The starting design was an antibody Fv directed at a bacterial alanine dehydrogenase, possibly just one domain of it.

Target sequence: MKIGVPKEIKDKENRVALTPAGARALVEAGHEVLVQGGAGLGSGFLDTEYLAAGARSVGVEEAWDAELVLKVKNPSNRNMAI

Starting design: VH: EVQLVESGGGLVQPGGSLRLSCAASGFTSKVLIIHWVRQAPGKGLEWVGWINLEEGITDYADSVKGRFTISADTSKNTAYLQMNSLRAEDTAVYYCARLKGESHYWGQGTLVTVSS VL: DIQMTQSPSSLSASVGDRVTITCRASQDILGVLAWYQQKPGKAPKLLIYSVSNLKSGVPSRFSGSGSGTDFTLTISSLQPEDFATYYCQQSKTDPYTFGQGTKVEIK

Computed backbone of the complex, before any changes:
Amino acid sequence: MKIGVPKEIKDKENRVALTPAGARALVEAGHEVLVQGGAGLGSGFLDTEYLAAGARSVGVEEAWDAELVLKVKNPSNRNMAI
Amino acid sequence: EVQLVESGGGLVQPGGSLRLSCAASGFTSKVLIIHWVRQAPGKGLEWVGWINLEEGITDYADSVKGRFTISADTSKNTAYLQMNSLRAEDTAVYYCARLKGESHYWGQGTLVTVSS
Amino acid sequence: DIQMTQSPSSLSASVGDRVTITCRASQDILGVLAWYQQKPGKAPKLLIYSVSNLKSGVPSRFSGSGSGTDFTLTISSLQPEDFATYYCQQSKTDPYTFGQGTKVEIK
């Protein structure tokens, strides 16, 4: 499954829906994890940490065009098996 | 056939307002994100912002933040760029675009001139 | 913000010449880089996405290479229709940013 993690863009939103450790778990479960560049910076997670976890760094289109999109506020319930 | 069509450009005074439209048609899949990109006469390309049409979520370049607002009407598959407090440096051809991997589509552009 | 710097700003070349345009990012863009061609009065046209992937219908004389912060667009044998301005763009992080452009003129 393609799982997208867009950057949160609301004023003062520094959280991210998925940590590098979470991304690793999803990749190990056979998912393709697509993290928008810079999505974790507000939480102190570098893009290279997501790459080391097996995720891809992508632009805003690919992050939103995933089968499941993970967001900080009220994540979508579609395919929320995590 | 896939099309993006901008409209609403014209001459406007400094401090004035103008709204541009970007109508999307011919897409076989849902258009999720529309970008606005502008180009001042004889200058390079400058990203303005984007909107996720379904979610209404937007982001902006610092140069326009607080003055420009991107919105959408999903029933018309149309994005809008509301430009307020216009300055001479906002004079440009404004493009809307879909920039997804190799699936790139640009409109023809609409000219905005900010002059007294 | 990620700054994109192109070199040169302009060049003149003859039909058949090999043309090389470089693009440098102010930080690693993880290969999220595109090249566009723009002719006067027209919208930009995608040539290459993800550093080196040629868009369908683009002539094979165009190629892209590079990694990290340094990227190159090459036209192996310049044709009259390649007279245009070329832009690199990163889309790793908002704001998306473009190089300042390279104008290719035919002698």

Residues are numbered sequentially along each chain. The heavy-chain loops covered target I9 and the stretch from V60 to D65, while the light-chain loops reached target G37, D47, L51, S57, V60 and E61. All structures and binding effects here came from computation, not experiment. Each step mutated the template, meaning the best design up to that point.

## Step 1

Heavy-chain L32W replaced a leucine resting on target D65, and light-chain V32Y a valine grazing target S57. The pair was predicted to be detrimental to binding. The variant could not be placed confidently on the target; perhaps one or both rings were too bulky.

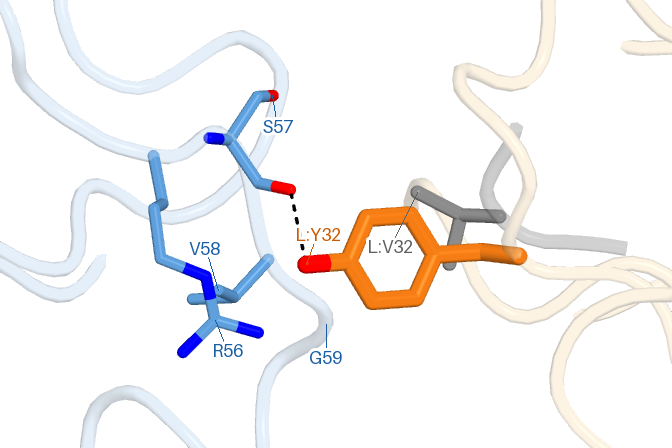
Light-chain V32Y near target R56, S57, V58 and G59, with the old side chain gray, the new one orange and the target blue. Here and below, any dashes link polar atoms that lie close in one sampled model; only those that persist from model to model count as bonds in the text.

## Step 2

Light-chain D94Y and Y96F came together. D94 had brushed target Q36, and Y96 had hydrogen-bonded to target E61 and the V60 backbone. With both, predicted engagement was impaired. No reliable pose emerged. Phenylalanine lacks the hydroxyl for those bonds, a plausible cost, though D94Y may have contributed.

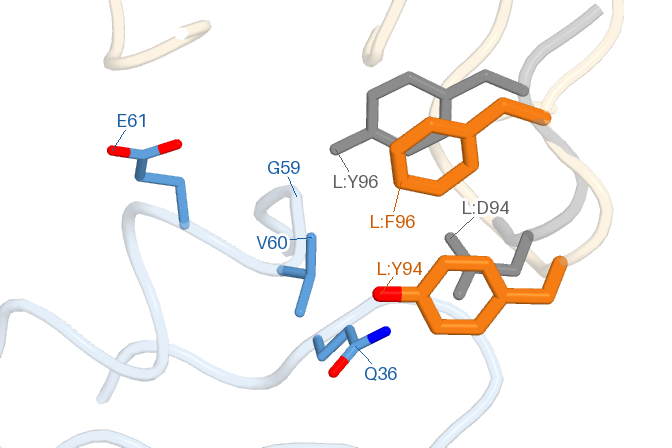
Light-chain Y96F and D94Y with target Q36, G59, V60 and E61.

## Step 3

Heavy-chain I33V and E55G accompanied light-chain L30V. I33 had packed against target V60, E61 and W64, E55 against W64, and L30 against D47, L51 and S57. Modelled affinity slipped, and the binding geometry became uncertain. Shortening three contacting side chains probably removed too much packing.

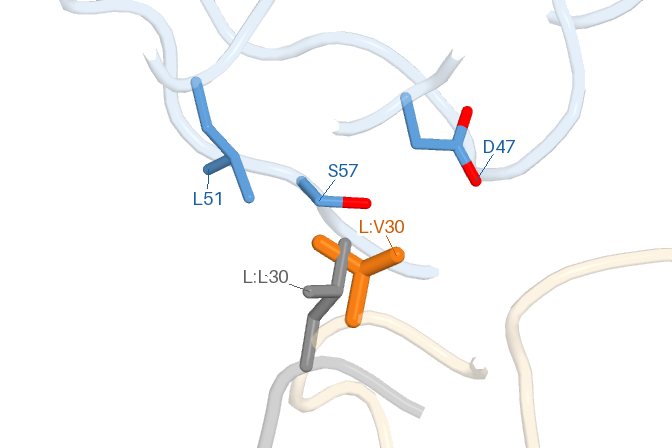
Light-chain L30V beside target D47, L51 and S57.

## Step 4

Heavy-chain K100H and G101D joined light-chain L30F. K100 had lain against target E61 and formed a salt bridge with D65, G101 had a backbone hydrogen bond to target E62, and L30 sat as before. Swapping these in left a stronger predicted binder, which became the template.

H100 kept the packing and hydrogen-bonded to target D65. D101 retained the backbone bond, despite bringing a like charge near E62. F30 additionally reached target T48, suggesting that a ring covered this helix better. Heavy-chain R98 gained a salt bridge to target E61, which lost its light-chain Y96 hydrogen bond and heavy-chain H35 packing. No mutation could be credited alone.

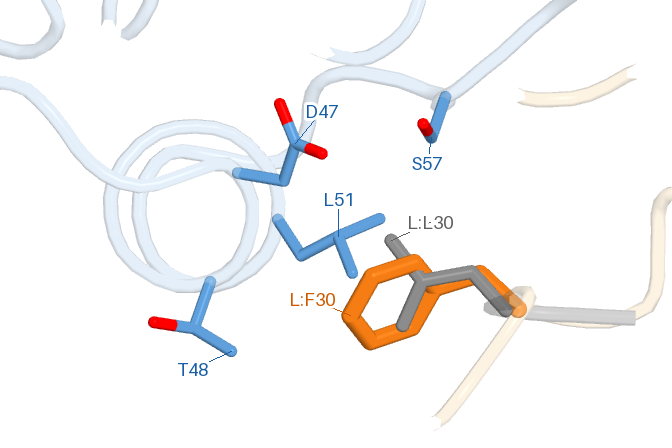
Light-chain L30F against target D47, T48, L51 and S57.

## Step 5

Light-chain S50R changed a serine with no lasting target contact. The variant was computed to bind more strongly than the template and replaced it. R50 lay near target R56, a pairing of like charges that does not explain the gain.

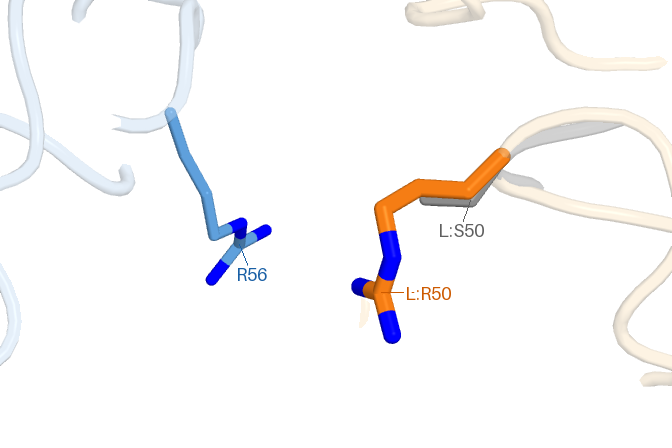
Light-chain S50R and target R56.

## Step 6

The light chain received L33F, S91K and K92Q. L33 had been out of contact, S91 had skimmed target V58 to V60, and K92 had a backbone hydrogen bond with target G37 and a salt bridge with D47. The set was predicted to be beneficial and was carried forward.

Q92 exchanged those links for hydrogen bonds to target D47 and S57, K91 lightly touched target V58, G59 and E62, and F33 made no contact. Heavy-chain H100 and D101 settled against target E62, and light-chain V32 took over from F30 at target S57, while the heavy-chain R98 salt bridge disappeared. Glutamine's bridging of two polar groups may have helped, as may lysine's charge near an acidic patch.

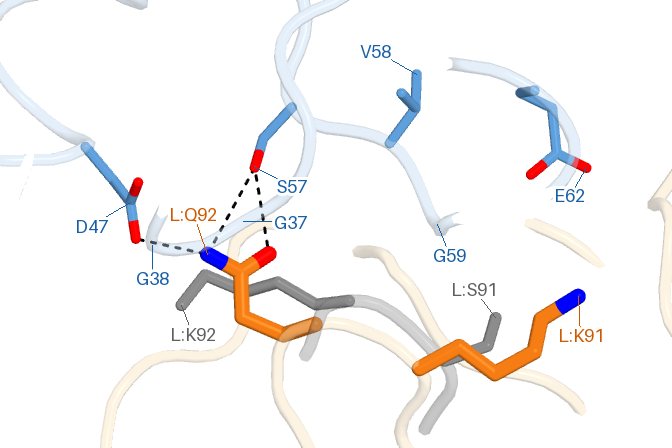
Light-chain K92Q and S91K among target G37, D47, S57, V58 and E62.

## Step 7

Light-chain F30Y added a hydroxyl to the ring lying on target D47, T48 and L51. Expected engagement was preserved, and the template stayed. Tyrosine covered the same residues, so the ring seemed to matter more than its tip.

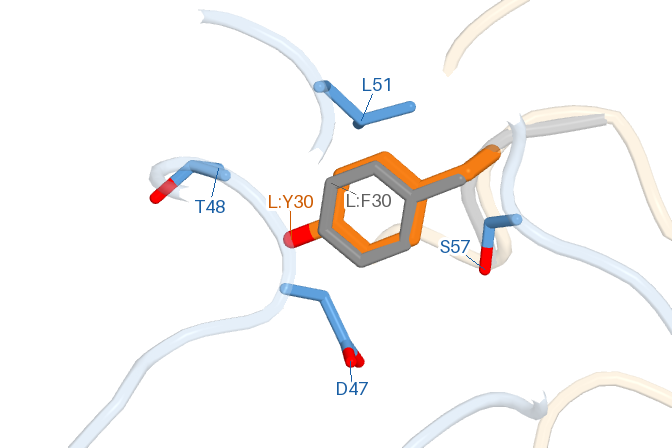
Light-chain F30Y over target D47, T48 and L51.

## Step 8

Heavy-chain S29G and R98G removed a serine hydrogen-bonded to target D65 and an arginine just reaching E61 and D65. Predicted affinity fell. Neither glycine held a contact. Heavy-chain V31 left target W64, and heavy-chain L99 and D101 lost their backbone bonds to target E61 and E62, suggesting that glycine had loosened the loops.

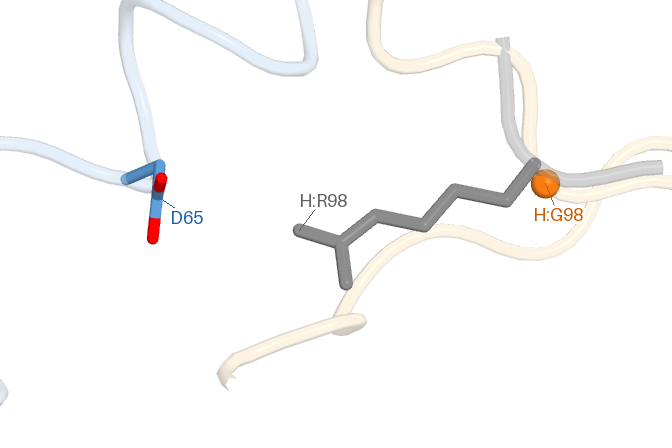
Heavy-chain R98G near target D65.

## Step 9

Heavy-chain L99N was paired with light-chain F30R. L99 had bonded to target E61 through its backbone, and F30 had covered target D47, T48 and L51. The swap left a weaker binder in the model. N99 only grazed E61, and R30 kept T48 and L51 but lost D47 despite their opposite charges. Losing either the ring or the backbone bond could have been responsible.

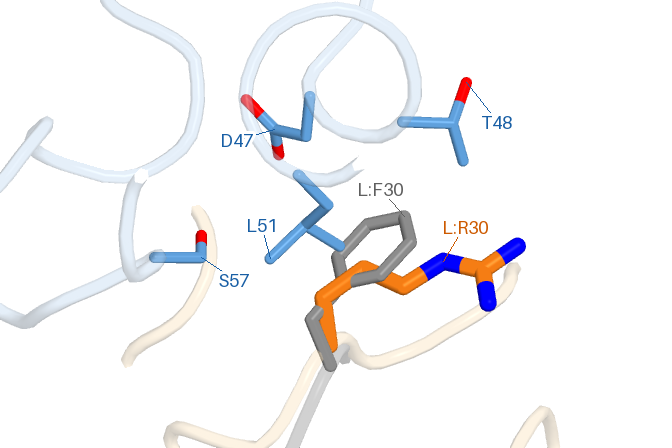
Light-chain F30R with target D47, T48 and L51.

## Step 10

Heavy-chain S29P replaced the serine bonded to target D65. The variant was predicted to bind about as strongly as the template and was not kept. That bond and the packing of heavy-chain V31 on target W64 both vanished. They appeared dispensable, hinting that the cost in step 8 lay in glycine's flexibility or the changes around heavy-chain position 98.

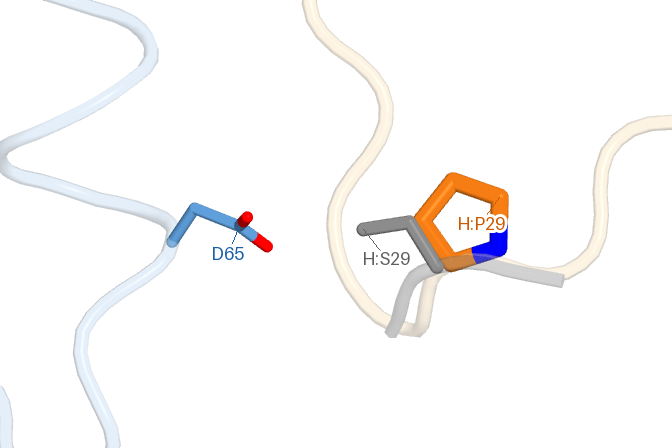
Heavy-chain S29P near target D65.

## Step 11

The heavy chain took K30R, N52L and H104D. Of the old residues, only N52 had touched the target, faintly, at W64. The combination was predicted to be detrimental. Yet R30 bonded to the target A66 backbone and lay against E67, L52 packed against target W64, and heavy-chain D101 gained a salt bridge to target R56. D104 stayed out of contact. These contacts did not account for the decline.

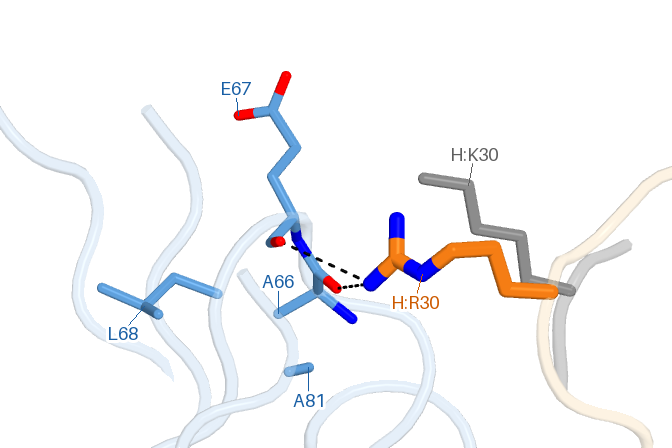
Heavy-chain K30R with target A66, E67, L68 and A81.

## Step 12

Heavy-chain T58I, R98A and D101N came next. T58 had brushed target I9, R98 had brushed E61 and D65, and D101 had packed and backbone-bonded to E62. Computed engagement was roughly preserved, so the template stood. I58 still brushed I9, A98 made no contact, and N101 shed the charge clash but hardly touched E62. Heavy-chain L99 lost its bond to target E61, while light-chain K91 gained a salt bridge there. Gains and losses may have cancelled.

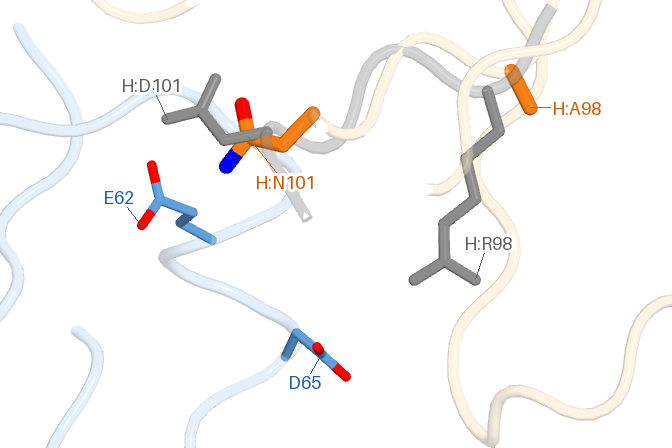
Heavy-chain D101N and R98A near target E62 and D65.

## Step 13

Heavy-chain I57L altered a residue packed against target I9 and W64, and light-chain T93L one skimming target K7 and G37. Modelled affinity climbed, and this became the template. L57 kept both partners, while L93 lightly met target G37, G38 and L41. A better nonpolar fit at either site was plausible, but the contacts changed little.

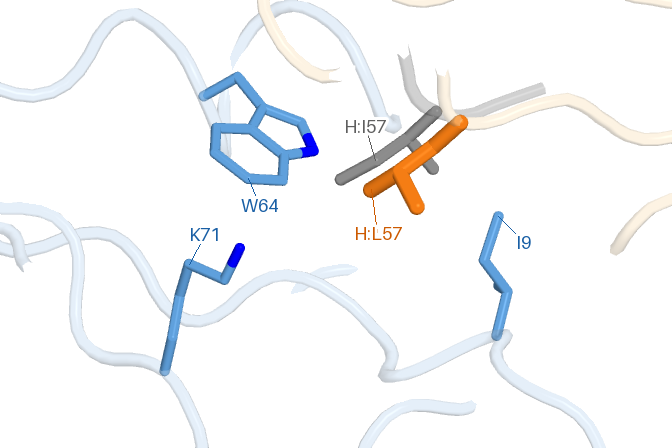
Heavy-chain I57L with target I9, W64 and K71.

## Step 14

Heavy-chain K30R, E102G and H104D changed three residues lacking steady target contact. They left an about equally good predicted binder and were not adopted. R30 grazed target W64 and V69, the other two stayed clear, and light-chain K91 formed a salt bridge with target E61. These positions seemed peripheral.

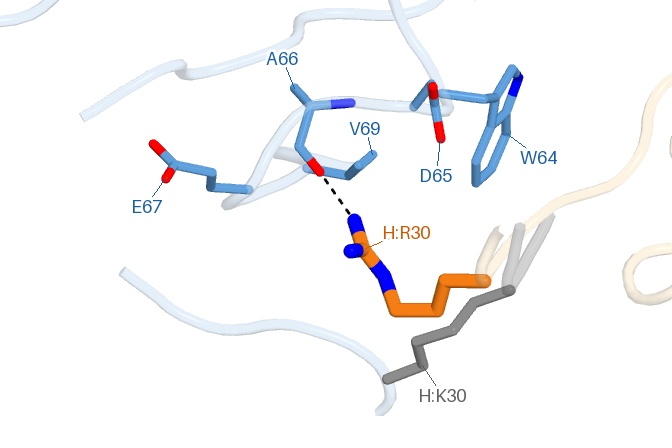
Heavy-chain K30R alongside target W64 to E67 and V69.

## Step 15

Heavy-chain K30R and N52L replaced the non-contacting lysine and the asparagine brushing target W64. The variant was expected to bind about as strongly as the template, which was retained. R30 bonded to the backbone of target W64 and A66, and L52 packed against W64. As in step 11, extra contacts at this edge brought no apparent benefit.

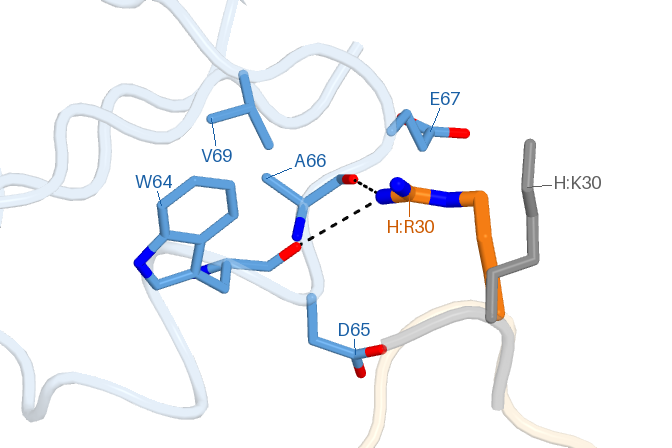
Heavy-chain K30R beside target W64, D65 and A66.

## Step 16

Heavy-chain L57A and R98K replaced the leucine against target I9 and W64 and the arginine just touching E61. The pair was predicted to be neutral and was not kept. A57 held I9 but lost W64, and K98 still grazed E61. Light-chain K91 gained a salt bridge to target E62, and light-chain Y96 lost a hydrogen bond to target Q36. Other residues around W64 may have made the leucine's bulk unnecessary.

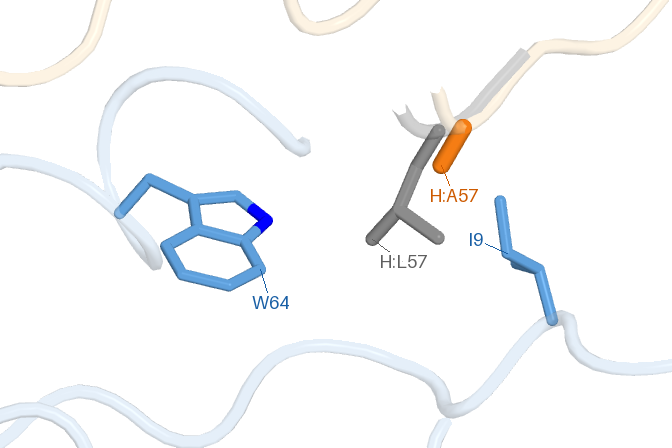
Heavy-chain L57A with target I9 and W64.

## The resulting design

The best design came from step 13. It carried heavy-chain I57L, K100H and G101D, and light-chain L30F, L33F, S50R, S91K, K92Q and T93L. It was predicted to bind far better than the start, with a confidently modelled interface.

Final design: VH: EVQLVESGGGLVQPGGSLRLSCAASGFTSKVLIIHWVRQAPGKGLEWVGWINLEEGLTDYADSVKGRFTISADTSKNTAYLQMNSLRAEDTAVYYCARLHDESHYWGQGTLVTVSS VL: DIQMTQSPSSLSASVGDRVTITCRASQDIFGVFAWYQQKPGKAPKLLIYRVSNLKSGVPSRFSGSGSGTDFTLTISSLQPEDFATYYCQQKQLDPYTFGQGTKVEIK

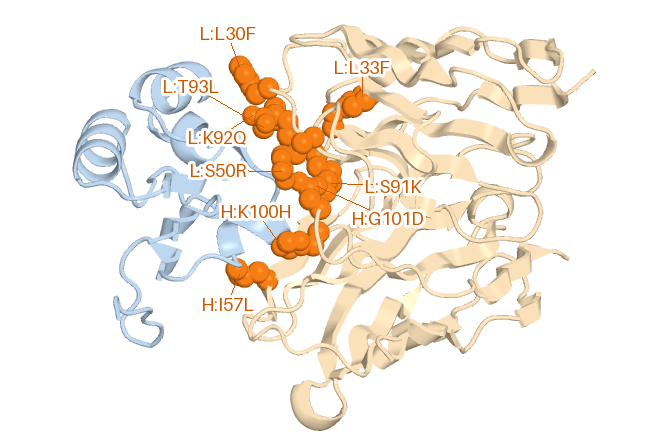
The final complex, with the target pale blue, the binder pale orange and side chains differing from the start as orange spheres.

## What the target wants

The predictions favored nonpolar cover for target I9, V60 and W64, supplied by heavy-chain V31, I33, W50 and L57, with heavy-chain E55 lying against W64 and pairing with target K71. Acidic target E61, E62 and D65 suited hydrogen-bond donors: heavy-chain H35 and H100, and the backbone of heavy-chain L99 and D101.

On the light chain, they favored phenylalanine or tyrosine at position 30 over target D47, T48 and L51, glutamine at 92 between target D47 and S57, and tyrosine at 96 against target Q36 and V60. Light-chain R50 was the only mutation predicted to help on its own, although its contacts did not show why.

The predictions disfavored shrinking several packing residues together, large rings at position 32 of both chains, and glycines at heavy-chain 29 and 98. Variants replacing light-chain Y96 or putting arginine at light-chain 30 also fared worse. Each of these warnings rests on combined mutations, so none singles out one residue.